Designing a minibinder for a Methylophaga NTF2 family protein

The target was a nuclear transport factor 2 family protein from Methylophaga.

Target sequence: MINDIAQFVESWLTAWNQHDLPEIMSHYSDKLEIYSPMLIKLGITATGKLQGKPVIAEYWQQALIKFPDLHFKLSQVTVGVDCLAISYQSVLNLPATEIMFWDTTGQIYKVIACYGVDRENTL

Starting binder: NNLKKEFEKLVEEFERKVQKIIESDDGDHKEDIKELKKLFKKIQNVFEKILANNEGIDEDEAKEYFQIIFSLNFILEFLEERQ

Here is the predicted structure of the unmutated complex.
């Protein structure tokens, strides 16, 4: 249902980089659930799962407040069956990949967020 | 709603334990902080159950419980840093 992947990614990045929470949330289904190790690290959930568009909006609002200079730098986009993976440099130069699944209306209903491990320190 | 009452009861217990730590100027609170972490995990689990429950948690209530979780985590980090 997302027919123009480049347009979606550009719109998504623009919304985040403008810190425009209403526009960010416009990409997502009311049935949204997200999975992220940051939810555990920040003490939001024990499982790393958060569900419900209103509470996820609160979570992302707190991220925008904490990082007023937040600017995502696109690295790569890959496409799957009814999903895509956006890889980018997140806050504090943390590499991130978000796998996003869309429904028949073109709204994202599930996100799996992945973050880089510091390979330079392990070598 | 039993989950909401459980959430609020656990938060009150957390706050009481925090108050006791603050009122004690004595040094070592490591065991108390360990117990707070266990309690906080219980609070997180109830929060996740509330979000998964289709009994119609109000959007404003869900946001309020999120803010409580966020605040409790901040308090826990503050207490842990002082140890």

Every structure and every effect on binding described here was predicted by computer, not measured.

The first step combined F40Q in binder helix 2 with F66L and I69V in helix 3, and predicted affinity held steady. Q40 only grazed the target's G43, where the phenylalanine had rested. L66 kept the ring's contacts with target I44, V55, E58 and Y59 but lost Q62, while V69 still reached I44. Smaller hydrophobic side chains seemed adequate here, but without a gain the starting design remained the running best.

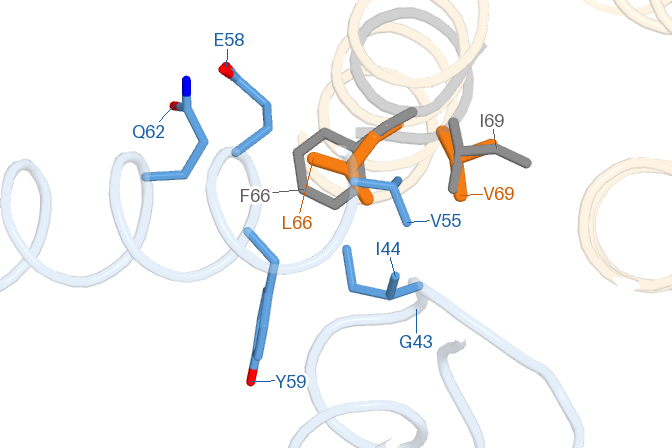
F66L and I69V near target I44, V55 and Y59, with old side chains gray, new ones orange and target residues blue. Each close-up shows one of several predicted models, with close polar atoms joined by dashes; only those that persist from model to model count as bonds in the text.

With K41R, F47D and A52D, all in helix 2, predicted affinity decreased sharply. D52 formed a salt bridge with the target's K49, but R41 drew back from target A46, and D47 lost the ring's contact with target L50. Putting a charge in place of a hydrophobic group probably cost more than the bridge returned.

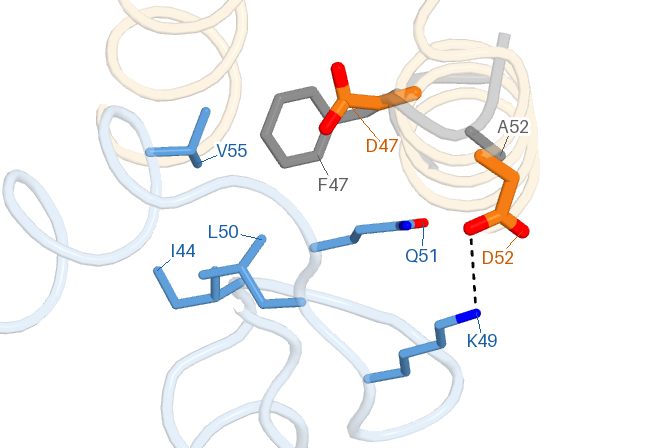
F47D and A52D beside target K49, L50 and Q51.

Pairing F66L with N73G in helix 3 decreased predicted affinity. The leucine no longer reached target I44 or Q62, and the glycine gave up N73's hydrogen bond to the backbone of target L42. Contacts gained by binder L51, Q67 and F70 apparently did not compensate.

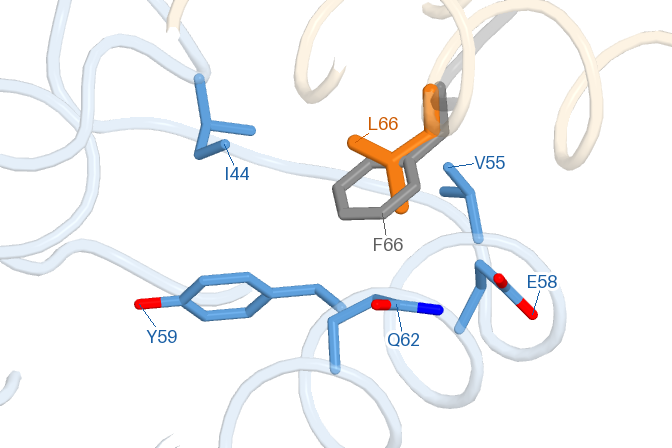
F66L among target I44, V55, E58, Y59 and Q62.

A52E, E59A and F66L left predicted affinity about the same. E52 merely brushed the target's Q51, as the alanine had, and A59, in helix 3, loosened its hold on target P54. L66 again lay against target V55, E58 and Y59. New contacts from binder I57 and A62 to V55 may have offset the losses.

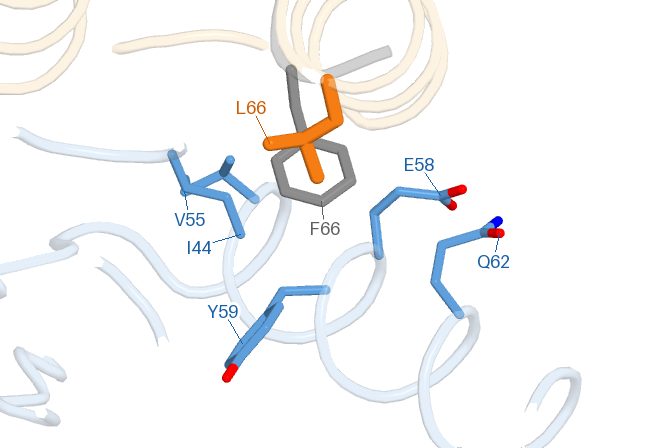
F66L facing target V55, E58 and Y59.

Next came I69V with N73G, and no real change in predicted affinity. Valine maintained the contact with target I44, while the hydrogen bond to target L42 disappeared. That bond therefore looked dispensable, at least with the binder's F66 in place.

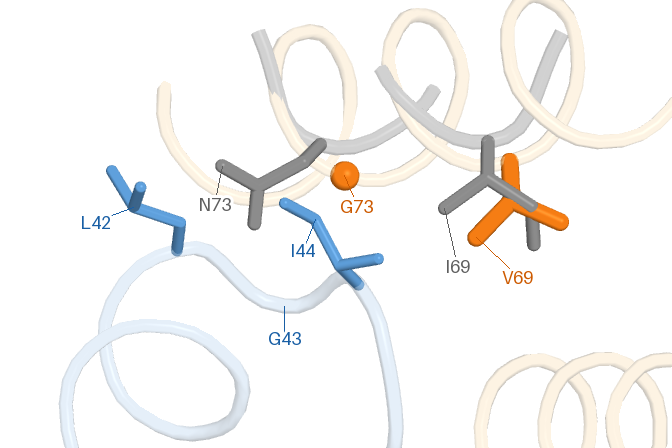
I69V and N73G next to target L42, G43 and I44.

Q44N, F47Y and F66Y brought a large decrease in predicted affinity, and the binder could not be placed reliably. Its Q44, in helix 2, had hydrogen bonded to the backbone of G43 in a target loop. Asparagine may be too short for that, and the tyrosines added hydroxyls where plain rings had met target L50 and V55. Any of these could have been responsible.

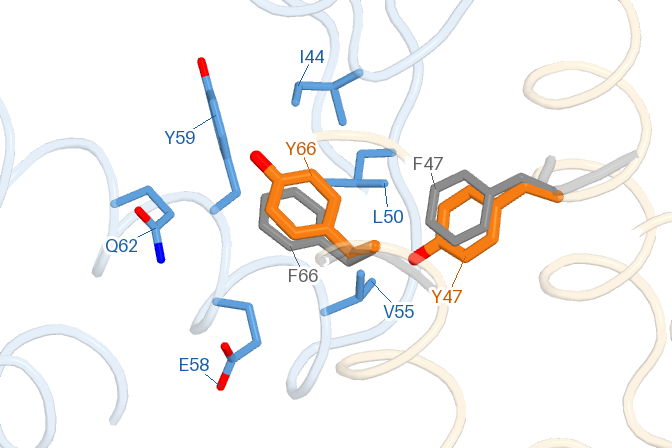
F66Y and F47Y laid onto the earlier design's pose, near target L50, V55 and Y59.

Predicted affinity decreased steeply with I69W and N73F, again without a trustworthy arrangement of the two proteins. The original helix 3 residues had touched target I44 and the backbone of L42. Large rings may simply not fit so close to the loop.

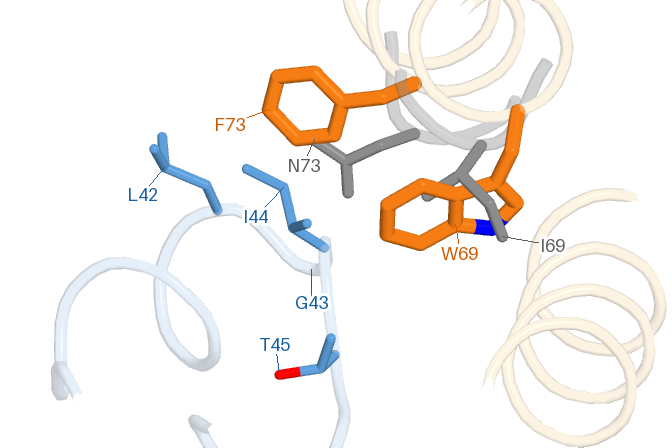
I69W and N73F by target L42, G43, I44 and T45.

The step with Q44Y, K63H and F66V also decreased predicted affinity greatly, leaving the binding mode uncertain. It removed the glutamine that bonded to the target loop, the helix 3 lysine that lay along target P54 and E58, and most of the bulk at binder position 66. Their separate costs could not be told apart.

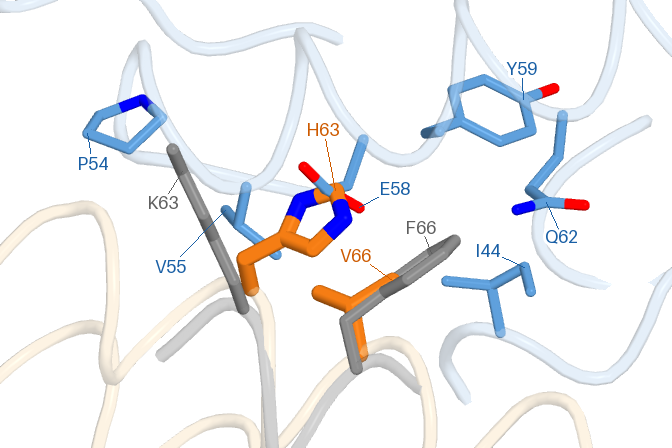
F66V and K63H overlaid on the earlier design's pose, with target P54, V55 and E58.

For E48D, Q67N and F70L, the decrease in predicted affinity was large. E48, in binder helix 2, had hydrogen bonded to target T47 and the backbone of A46, whereas the shorter aspartate only skimmed the loop. In helix 3, N67 kept the hydrogen bond to target E58, and L70 met target I44 instead of Q62. The lost reach at 48 is a plausible cause, though binder F40, F47 and F66 also shed contacts.

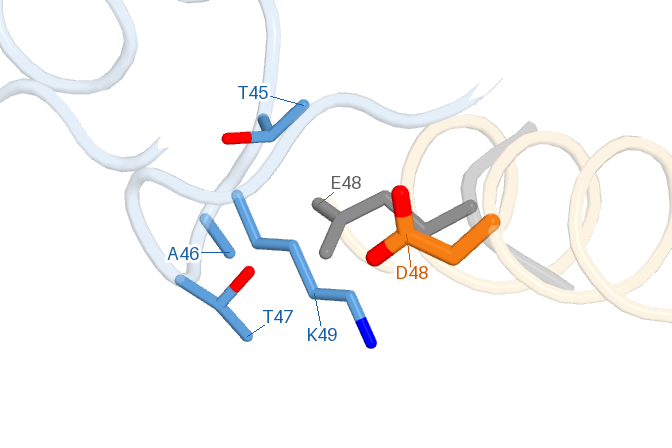
E48D opposite target T45, A46, T47 and K49.

Q44F together with A62K decreased predicted affinity heavily and gave no dependable model of the complex. Phenylalanine cannot make glutamine's side-chain hydrogen bond to target G43. In helix 3, the lysine put a long, charged group where alanine had just brushed the hydrophobic V55 of the target.

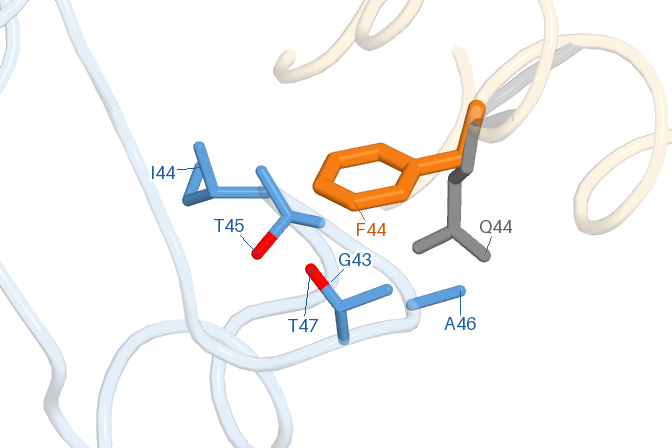
Q44F placed on the earlier design's pose, against the target loop from G43 to T47.

After Q44I and F47V, predicted affinity again decreased by a wide margin, and the binder's position was unresolved. The swaps removed the amide that bonded to target G43 and the ring that met target L50. Both new residues branch close to the backbone, which may also have weakened helix 2.

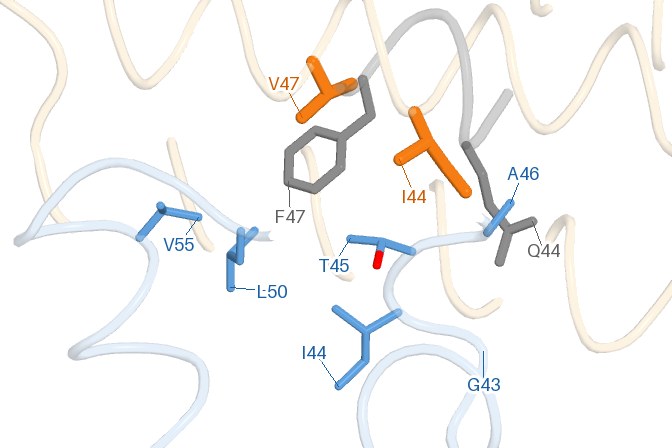
Q44I and F47V near target G43, A46 and L50.

Swapping in F66W and F70H produced a marked decrease in predicted affinity. The tryptophan touched target I44, E58 and Q62 but lost V55 and Y59, and H70 made no lasting contact where F70 had met Q62. Binder Q67 also lost its hydrogen bond to E58. The larger ring may have sat poorly enough to shift helix 3.

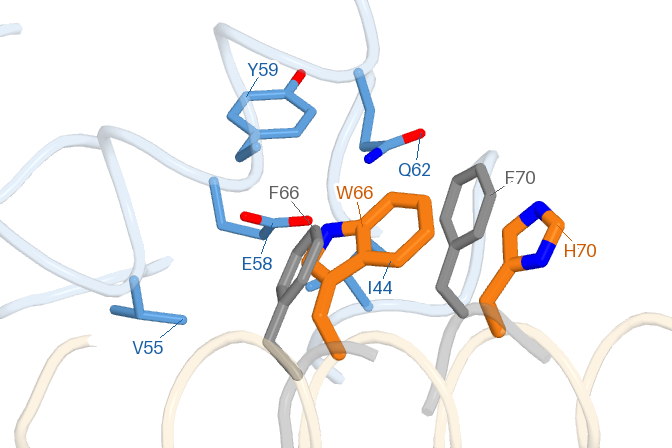
F66W and F70H with target I44, V55, E58, Y59 and Q62.

E48Q, E59N and F66K decreased predicted affinity severely, with no credible docking to inspect. The swaps neutralized the glutamates that had met the target's loop and P54, and put a charge on the hydrophobic patch around target V55 and Y59. Burying a lysine there would probably be costly, but it was not tested alone.

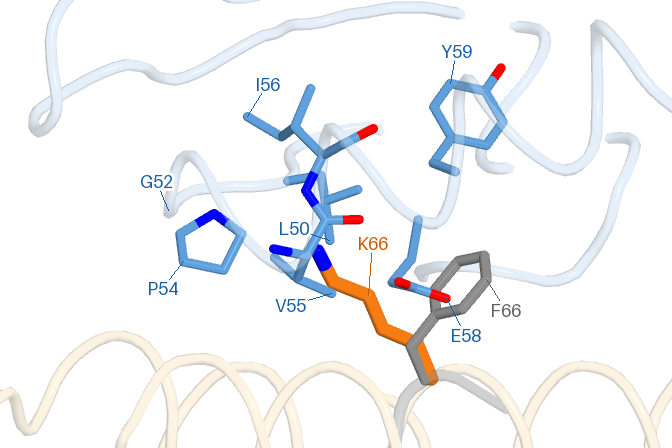
F66K superimposed on the earlier design's pose, near target V55, E58 and Y59.

With F40S, Q67R and F74E, predicted affinity increased. R67 turned the hydrogen bond with target E58 into a salt bridge, a natural match for that acidic side chain. S40 let go of target G43, while binder Q44 settled against G43, I44 and T45 and eased off A46. Position 74, in helix 3, had no stable contact before or after. The bridge is an appealing explanation, though the swaps share the credit. All three were carried forward in the new running best.

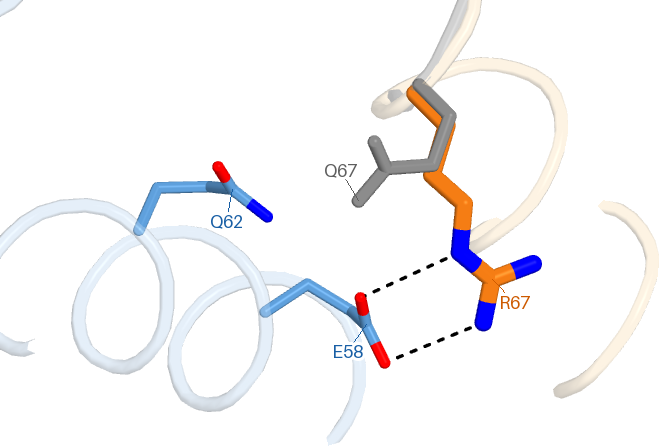
Q67R beside target E58 and Q62.

On that background, F66Y and N73L decreased predicted affinity. Y66 touched the same target residues as F66 now did: I44, V55, E58 and Y59. L73 only grazed target L42, much like the asparagine in this design. The contacts did not explain the decrease.

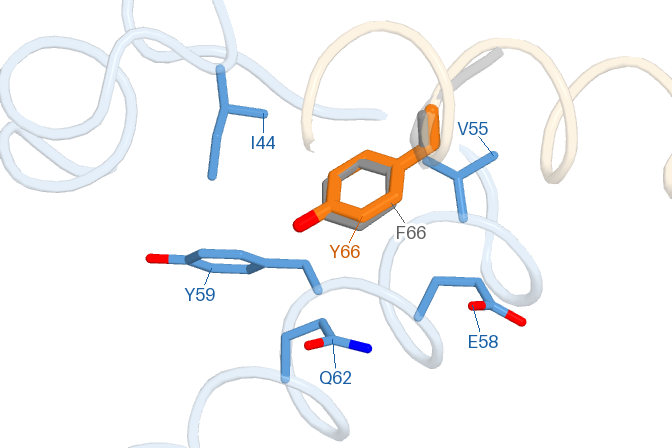
F66Y amid target I44, V55, E58 and Y59.

K17L and F70I made little difference to predicted affinity, and neither was kept. Position 17, in binder helix 1, stayed clear of the target. I70 leaned on target I44 instead of Q62, while binder I69 lost its own contact with I44, perhaps making it an even trade.

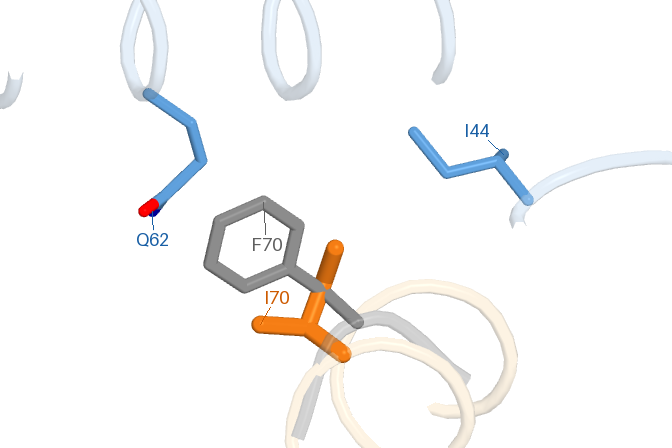
F70I near target I44 and Q62.

F66L and N73G, tried on the current running best, increased predicted affinity, and both were kept. L66 held target V55, E58 and Y59 while releasing I44, and G73 just brushed target L42. Binder R67 now also lay against target E58 and Q62, and Q44 regained A46, although F47 and L51 lost contacts with the target's strand. The same pair had decreased predicted affinity in the starting design. Here N73 had already lost its hydrogen bond, so removing it may have cost less, and the smaller leucine may have let R67 settle closer.

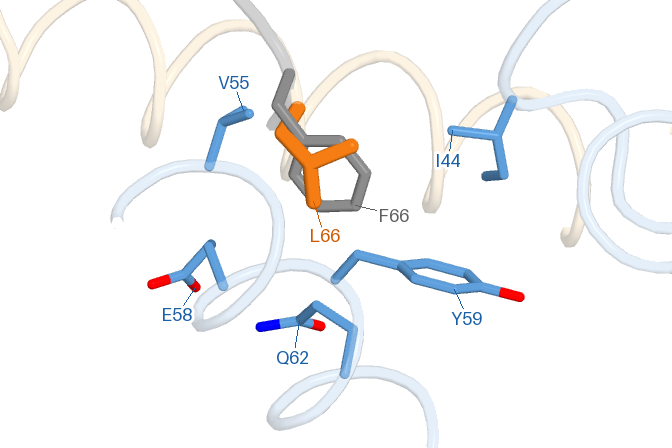
F66L alongside target I44, V55, E58, Y59 and Q62.

This was the best design overall. It carried F40S, F66L, Q67R, N73G and F74E, with a confidently modelled interface and a large increase in predicted affinity over the start.

Final binder: NNLKKEFEKLVEEFERKVQKIIESDDGDHKEDIKELKKLSKKIQNVFEKILANNEGIDEDEAKEYLRIIFSLGEILEFLEERQ

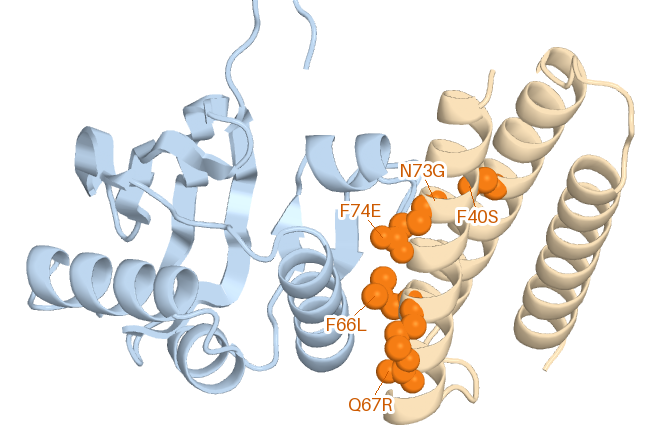
The whole final complex, with the target pale blue, the binder pale orange and side chains that differ from the start as orange spheres.

Against the target's G43 to T47 loop, the predictions favor long polar side chains: glutamine at binder position 44 and glutamate at 48, both hydrogen bonding to the backbone. Every variant that replaced either had a large decrease in predicted affinity, although other swaps always came along.

On the target's helix, they favor leucine or phenylalanine at binder position 66 against V55 and Y59, supported by binder L51, with binder E59 and K63 resting on P54. Binder I69 and F70 cover the target's I44, and the final F70 also reaches along the helix from Y59 to K66. Opposite charges complete the final model, with binder R67 paired to target E58, and binder E74 and E77 to target K66.

The predictions argue against a shorter or hydrophobic residue at binder position 44, aspartate at 48, bulky rings at 69 and 73 together, and lysine, valine, tyrosine or tryptophan at 66. Variants that replaced binder F47 also fared poorly. These warnings all come from combined swaps, and as F66L with N73G showed, the predicted effect of the same change can depend on the rest of the binder.